# Interface substitutions in a nanobody designed against an SCP domain protein

The target is an SCP domain-containing protein from Paracoccaceae, and the sequence used may cover only one of its domains.

Target sequence: MSRVIIRRRGLSFLQDLMKKFVSVVVICLVAACSQPDAPKPDNPIVPSMPKGIVRTDGHRAVNVSVAGDAQCRALSASETGIALSQTNAVRAQAGLSSLRGNAKLQKAAQQQACDMARRGQMDHRGVASTGPGMRVKQLGYTPRITAENIAAGASSIFDLNGALREWSSSAKHRENIVIPQLQDMGIGHALSADGRFAYWSVVYSAPR

Starting nanobody (VHH): EVQLVESGGGLVQAGGSLRLSCVASGITISNNMMAWYRQPPGNERDWVATIIEGDTNYADSVKGRFTVSRDNAKNTLYLQMNSLEPEDTATYYCWDFDNFIWGQGTLVTVSS

Structure prediction before any mutation:
């Protein structure tokens, strides 16, 4: 059986083994296209109150870049406005109401993008969080439902529009965008320690 | 050097109270997002409480019993723990979200 190869897409990085026609979007192609597992089991050690519904894009932890001090700067109002507008265009095509930007969700997403960039890994878990549901709760957002999409790629060509296109064109990521109950979103960005890789995290939620 | 040092743990009877301290050195935590976590024996580290700009947030299991606060003049984070239960037995850690730093931990044992 052929192996899934993690590829970086970009003119400067066309050294990967599988150089076939693919979208111009630079994507970390992990076995995420495969949906191998059922939902994870509950924590087996100590019963706890059920958390709100948490959805991820199914991405398992994948090493992408060197670890180190990441370049963690918040997105501008213009950049967050673009992300909101494009996400709402996808939702409008699905007949759904628009999302609003939310400062707590933006901070949660920024913290996760920075966390991923510092570790050099795409991961829905963080150093101090089990996932996006915990992160928004830590910031005082009381979620009824939380969903998260992540992406990474070469920083020279994988920009905000690239991340948004990846999330809207992938069935698994799009599923998170078009959850009818969503009301709010936030998006974050960071660069790896060497500046060569961009990390993106978007969180969608609705309050209780 | 940069560090967070927890103290105030110990053995306490169920229903009792403890106050934990986390003293920062080499960094200033007054404007940082800070949290307490705990690690029960044989378990993963769980979130307990967060403080950011005077806003506080708590895990459901500790709401109404625990209070996080800070004293900026002393560069210190506190966790006041009341109505302690045996299930609160854990090593307690402070975390600085801005500096990406854990403390060393302080053990709390709650006996019945």
């Amino acid at each position: 059986m052929s192996r899934v190869i993690i590829r970086r897409r970009g003119l400067s990085f066309l050294q990967d083994l599988m150089k076939k026609f693919v979208s111009v979007v630079v994507i970390c192609l992990v076995a995420a296209c495969s949906q191998p597992d059922a939902p994870k089991p509950d924590n087996p050690i100590v019963p706890s109150m059920p958390k709100g519904i948490v959805r991820t894009d199914g991405h398992r932890a994948v090493n992408v870049s060197v670890a180190g001090d990441a370049q963690c700067r918040a997105l501008s109002a213009s950049e967050t406005g673009i992300a909101l507008s494009q996400t709402n265009a996808v939702r409008a095509q699905a007949g759904l109401s628009s999302l609003r930007g939310n400062a707590k969700l933006q901070k949660a997403a920024q913290q996760q993008a920075c966390d991923m960039a510092r570790r050099g890994q795409m991961d829905h878990r963080g150093v101090a969080s089990t996932g996006p549901g915990m992160r928004v709760k830590q910031l005082g957002y009381t979620p009824r439902i939380t969903a998260e999409n992540i992406a990474a790629g070469a920083s020279s060509i994988f920009d905000l529009n690239g991340a948004l296109r990846e999330w809207s064109s992938s069935a698994k990521h799009r599923e998170n965008i078009v959850i009818p109950q969503l009301q709010d979103m936030g998006i974050g960005h960071a660069l790896s320690a060497d500046g060569r890789f961009a990390y993106w995290s978007v969180v969608y939620s609705a309050p209780r | 050097e940069v560090q967070l040092v927890e103290s105030g743990g110990g053995l306490v009877q169920a229903g009792g109270s403890l106050r934990l301290s986390c003293v920062a050195s080499g960094i200033t935590i007054s404007n940082n997002m800070m949290a307490w976590y705990r690690q029960p024996p044989g378990n993963e580290r769980d979130w307990v409480a967060t403080i950011i700009e005077g806003d506080t947030n708590y895990a459901d299991s500790v709401k109404g019993r625990f209070t996080v606060s800070r004293d900026n003049a002393k560069n210190t984070l506190y966790l006041q723990m009341n109505s302690l239960e045996p299930e609160d037995t854990a090593t307690y850690y402070c975390w600085d979200f801005d500096n990406f730093i854990w403390g060393q931990g302080t053990l709390v044992t709650v006996s019945s």

The site combines helical target residues, including Lys107, Asp115, Arg118 and the Lys137–Leu139 stretch, with the loop residues Val127 and Ala128. Numbering is sequential along each chain and follows no antibody scheme. All structures and binding effects here are model predictions, not experimental findings.

Each mutant is built on, and compared with, the reference: the best design so far, initially the starting nanobody. Substitutions always refer to the binder.

## Phe100→Glu

Phe100, in CDR3, rests against target Asp115 and Arg118. Phe100→Glu is a large predicted loss for binding. The binder shifts, and Glu100 forms a salt bridge with Arg118 but also lies near Asp115. Repulsion from that aspartate and loss of the aromatic ring probably outweigh the new ion pair.

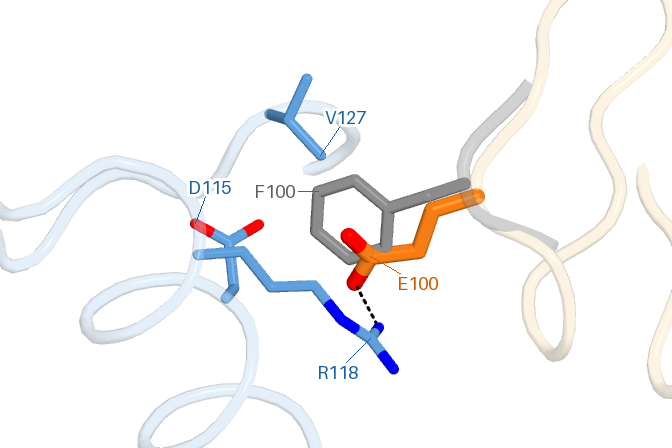
Phe100→Glu near Asp115, Arg118 and Val127, with the old side chain in gray, the new one in orange and target residues in blue. These views use one predicted model apiece and draw its polar contacts as dashes; some don't hold up in repeat predictions, and the text doesn't count them.

## Asn57→Ser/Phe97→Leu

Asn57, in CDR2, hydrogen-bonds to the backbone of target Gln138, while Phe97, in CDR3, leans on the same residue. The Asn57→Ser/Phe97→Leu form is predicted to grip the target far less tightly. No reliable binding arrangement emerges, and this mutant alone cannot show which substitution is responsible.

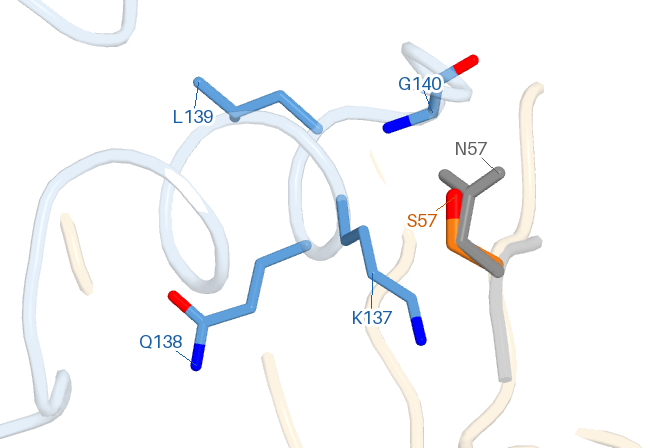
Asn57→Ser beside target residues Lys137 to Gly140.

## Ile52→Met

Ile52, in CDR2, contacts target Lys107. For this binder, Ile52→Met is computed to be roughly binding-neutral, and it is not retained. Met52 keeps the Lys107 contact and reaches target Leu139, but the extra reach of this flexible side chain apparently adds little.

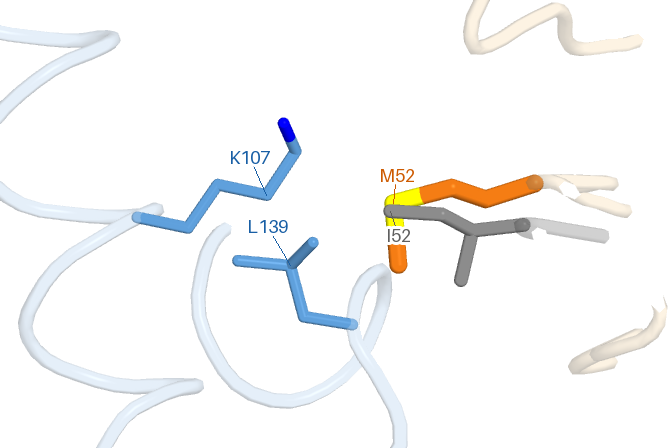
Ile52→Met with target Lys107 and Leu139.

## Met33→Ser/Phe100→Trp

Met33, in CDR1, lies against target Gln138 and Leu139, and Phe100 against Asp115 and Arg118. The Met33→Ser/Phe100→Trp variant is predicted to bind less avidly than the reference. With the binder repositioned, Trp100 keeps the phenylalanine's partners and adds target Val127, whereas Ser33 only grazes Lys107. Losing the methionine's packing is a plausible cause, although the bulkier tryptophan may also contribute.

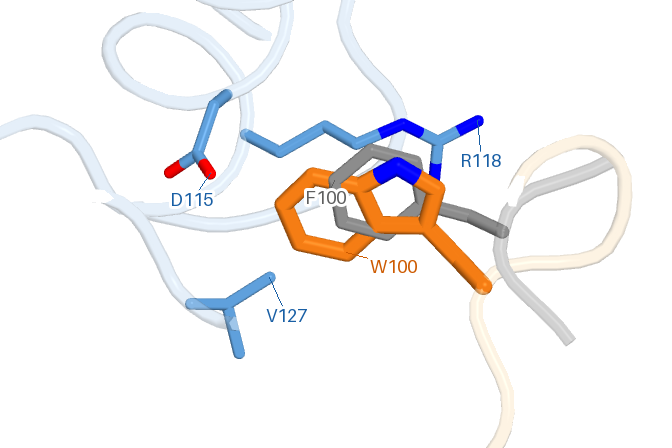
Phe100→Trp with target Asp115, Arg118 and Val127.

## Thr50→Glu

Thr50, in CDR2, sits against target Gln138. Thr50→Glu is a large loss for modelled binding, and the complex cannot be placed with confidence. A longer, charged side chain may be hard to accommodate where several binder residues already crowd around Gln138.

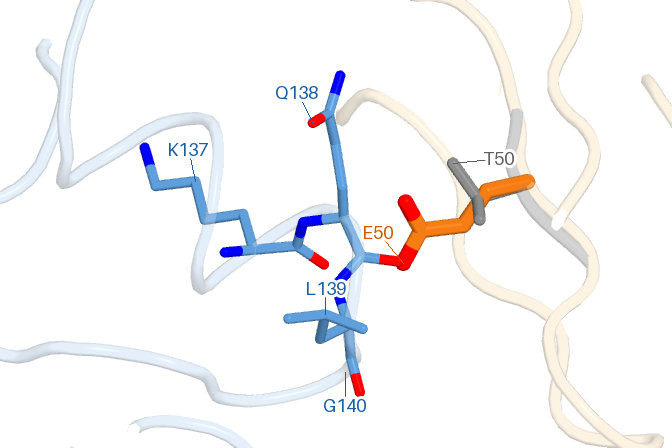
Thr50→Glu laid onto the reference pose, near target Lys137 to Gly140.

## Ile52→Glu

Ile52 offers a hydrophobic surface to target Lys107. The Ile52→Glu form is expected to grip the target about as tightly as the reference, which stays in place. Glu52 makes a salt bridge with Lys107, and as the binder moves, its Trp102 gains target Val127 while its Thr50 leaves Gln138. These changes may cancel, and an exposed salt bridge often yields little because both charges are already well solvated.

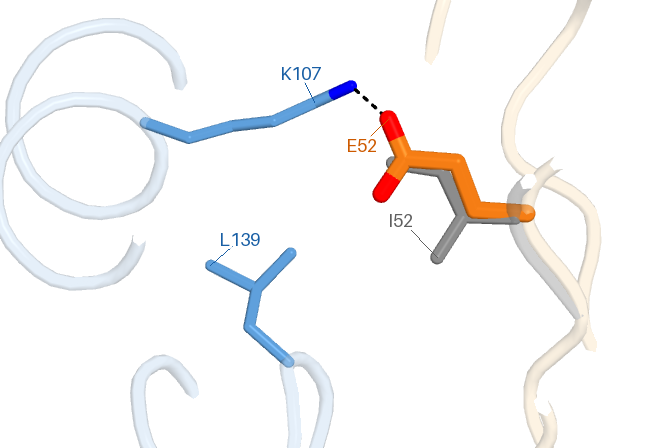
Ile52→Glu with target Lys107 and Leu139, the old binder laid onto the new pose.

## Trp95→His/Phe100→Asn

Trp95, in CDR3, covers target Val127 and Ala128, and Phe100 meets Asp115 and Arg118. For this binder, Trp95→His/Phe100→Asn is predicted to hinder binding severely. His95 only brushes Ala128, Asn100 makes slight contact with Arg118 and Val127, and binder Phe97 trades Gln138 for Ala128. The smaller, more polar side chains probably leave too little packing surface, though their separate effects are unresolved.

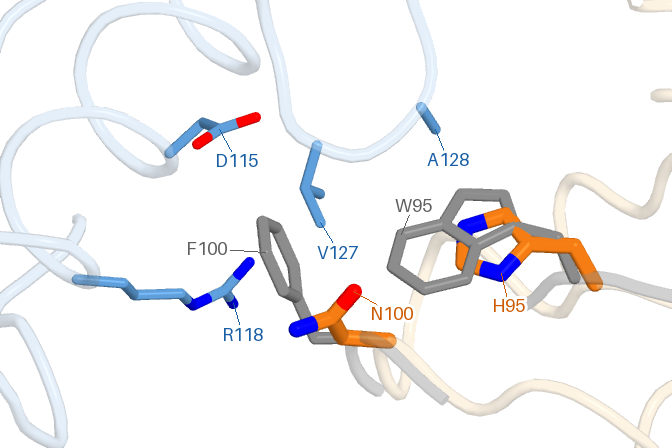
Trp95→His/Phe100→Asn with target Asp115, Arg118, Val127 and Ala128.

## Phe100→Lys

The ring of Phe100 spans the oppositely charged target residues Asp115 and Arg118. The Phe100→Lys variant is modelled as binding less avidly than the reference. Lys100 contacts Arg118 without pairing with Asp115, and the displaced binder loses the contact between its Phe97 and target Gln138. Since neither charge is favored here, the patch seems better served by a flat, neutral ring.

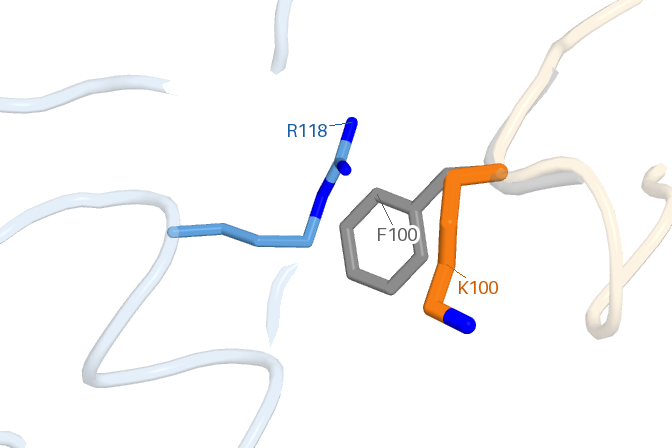
Phe100→Lys with target Arg118, the old binder laid onto the new pose.

## Asn57→Ser/Phe97→Asn

Asn57 and Phe97 both engage target Gln138, through a backbone hydrogen bond and through packing, respectively. Asn57→Ser/Phe97→Asn is a large computed loss for binding. Ser57 preserves the backbone bond, while Asn97 hydrogen-bonds to target Gln111 instead of packing against Gln138. This points toward the missing ring as the cause, without isolating it.

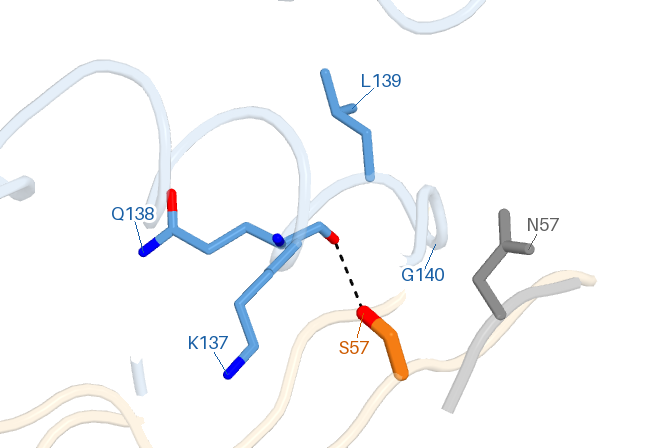
Asn57→Ser in this double mutant, with target Lys137 to Gly140.

## Phe97→Leu

Here Phe97, which flanks target Gln138, is replaced on its own. The Phe97→Leu form is predicted to hold the target much less tightly. Leu97 only skims target Gln111. Binder Met33 leaves Gln138 and Leu139 for Gln111, Thr50 takes over the backbone hydrogen bond from Asn57, and Phe100 gains target Cys114.

Hydrophobicity alone is evidently insufficient, and the ring may help hold neighboring contacts in register. Its removal could account for both Asn57→Ser double mutants.

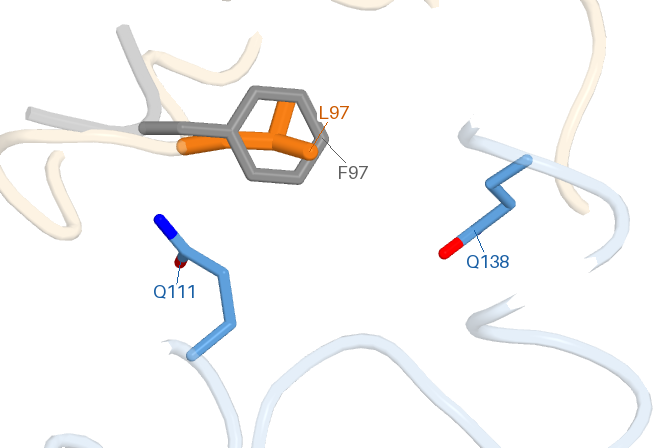
Phe97→Leu with target Gln111 and Gln138.

## Thr50→Ser/Ile52→Leu

Thr50 contacts target Gln138, and nearby Ile52 contacts Lys107. For this binder, Thr50→Ser/Ile52→Leu is predicted to help binding, and the mutant becomes the reference. Ser50 hydrogen-bonds to the Gln138 backbone, Leu52 lightly touches Lys107 and Leu139, and the binder resettles so that its Phe100 also reaches target Cys114. Removing two β-branched side chains may let CDR2 seat more favorably, but neither substitution can be credited alone.

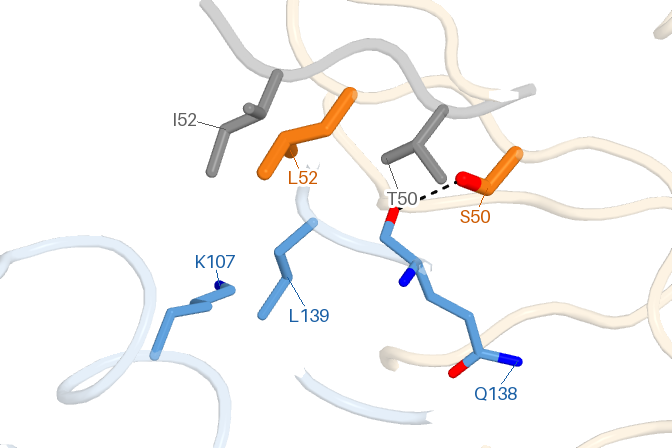
Thr50→Ser/Ile52→Leu with target Lys107, Gln138 and Leu139.

## Asn57→Asp

In the new reference, Asn57 makes only glancing contact with target residues Lys137 to Gly140. The Asn57→Asp variant is expected to bind far less avidly than the reference, and it yields no dependable complex. The light contacts do not explain so large an effect. One possibility is that aspartate, lacking the side-chain hydrogen-bond donor of asparagine or serine, places its charge unfavorably near backbone carbonyls.

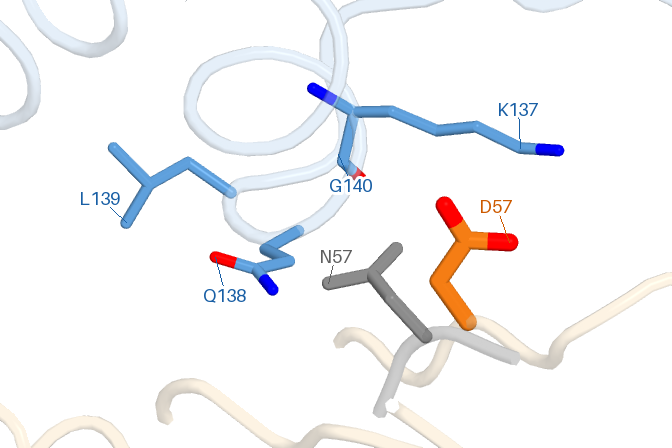
Asn57→Asp with target Lys137, Gln138, Leu139 and Gly140.

## Leu52→Tyr

Leu52 is at the limit of contact with target Lys107 and Leu139. Leu52→Tyr is a predicted gain for binding and is carried forward into the reference. Tyr52 lies firmly against both residues. The binder also reorients, bringing its Phe97 against target Gln111 and its Asp98 into a salt bridge with Lys107.

Methionine reaches the same pair without benefit, so the advantage probably comes from the broad, rigid ring and the adjustment that accompanies it. Such a ring suits both leucine and the aliphatic stem of lysine.

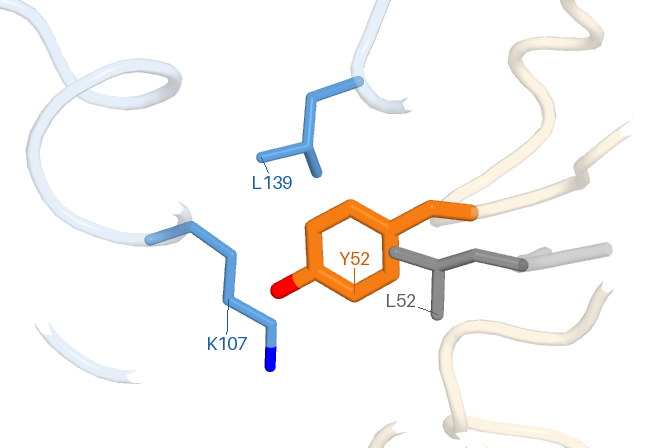
Leu52→Tyr with target Lys107 and Leu139.

## Trp95→Lys

Trp95 rests on the target's nonpolar loop residues Val127 and Ala128. The Trp95→Lys form is computed to grip the target far less tightly, with no well-defined placement. A slender, charged side chain is probably a poor replacement for the indole here, consistent with the earlier His95 double mutant.

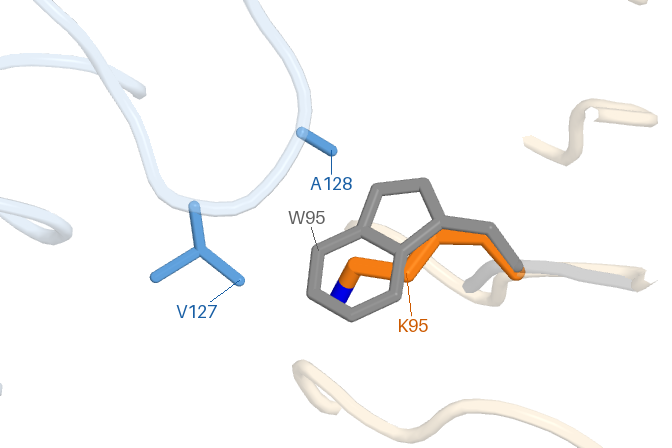
Trp95→Lys laid onto the reference pose, with target Val127 and Ala128.

## Phe100→Val

Phe100 now contacts target Cys114, Asp115 and Arg118. For this binder, Phe100→Val is expected to hinder binding. Val100 retains only Arg118, and the binder moves enough to separate its Phe97 from target Gln111. Valine is hydrophobic but apparently too short to cover this patch.

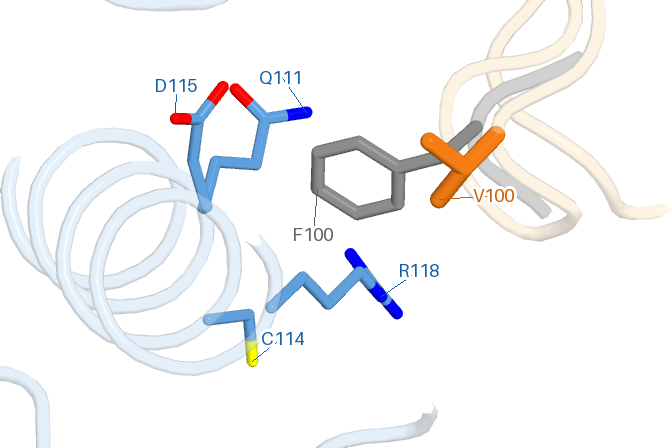
Phe100→Val with target Gln111, Cys114, Asp115 and Arg118.

## Ser50→Asp/Asp55→Tyr

Ser50 hydrogen-bonds to the backbone of target Gln138, while Asp55, also in CDR2, has marginal contact with target Lys104. The Ser50→Asp/Asp55→Tyr variant is predicted to bind much less avidly than the reference, and its position on the target is uncertain. The result echoes Thr50→Glu and suggests that acids fit poorly at position 50, but a contribution from Tyr55 cannot be excluded.

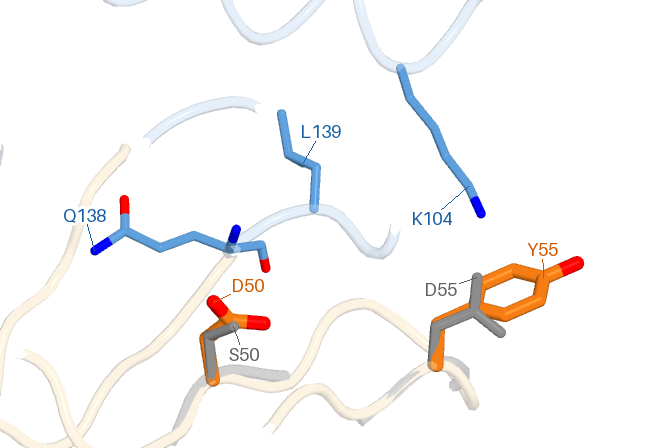
Ser50→Asp/Asp55→Tyr laid onto the reference pose, with target Lys104, Gln138 and Leu139.

## Final design: Thr50→Ser/Ile52→Tyr

The best design overall differs from the starting nanobody by Thr50→Ser/Ile52→Tyr. It is predicted to bind better than the start, and its interface is modelled with confidence.

Final sequence: EVQLVESGGGLVQAGGSLRLSCVASGITISNNMMAWYRQPPGNERDWVASIYEGDTNYADSVKGRFTVSRDNAKNTLYLQMNSLEPEDTATYYCWDFDNFIWGQGTLVTVSS

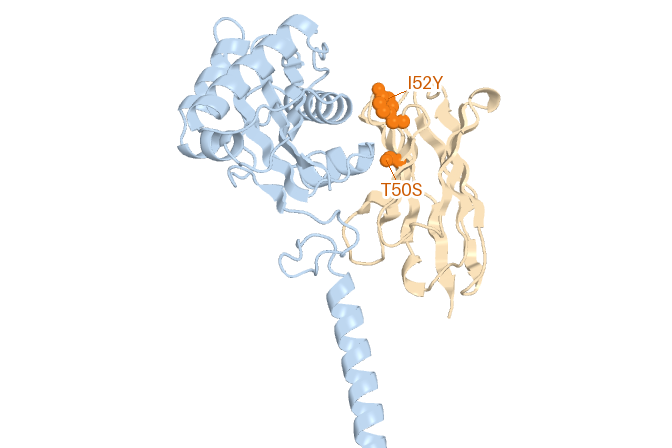
The final complex, with the target in pale blue, the binder in pale orange and the side chains that differ from the start as orange spheres.

## What the predictions favor

Target Gln138 is the hub of the modelled interface. Binder Met33, Trp47 and Phe97 surround it, Tyr37 hydrogen-bonds to it, and Ser50 and Asn57 bond to its backbone. The predictions favor small, neutral hydrogen-bond donors at positions 50 and 57.

Elsewhere they favor aromatic side chains on the binder: Tyr52 against target Lys107 and Leu139, Trp95 over Val127 and Ala128, Phe97 against Gln111 and Gln138, and Phe100 across Cys114, Asp115 and Arg118. Position 52 is the most tolerant of these. Binder Tyr37 and Trp102 against Ala128, and salt bridges from binder Asp60 to Lys137 and Asp98 to Lys107, complete the interface, although these positions are not varied.

The predictions argue against acidic residues at binder positions 50 and 57, lysine at 95, either charge at 100, and smaller aliphatic replacements for Phe97 or Phe100. Despite the charged residues at this site, they favor close aromatic packing over substitutions that trade it for an ion pair.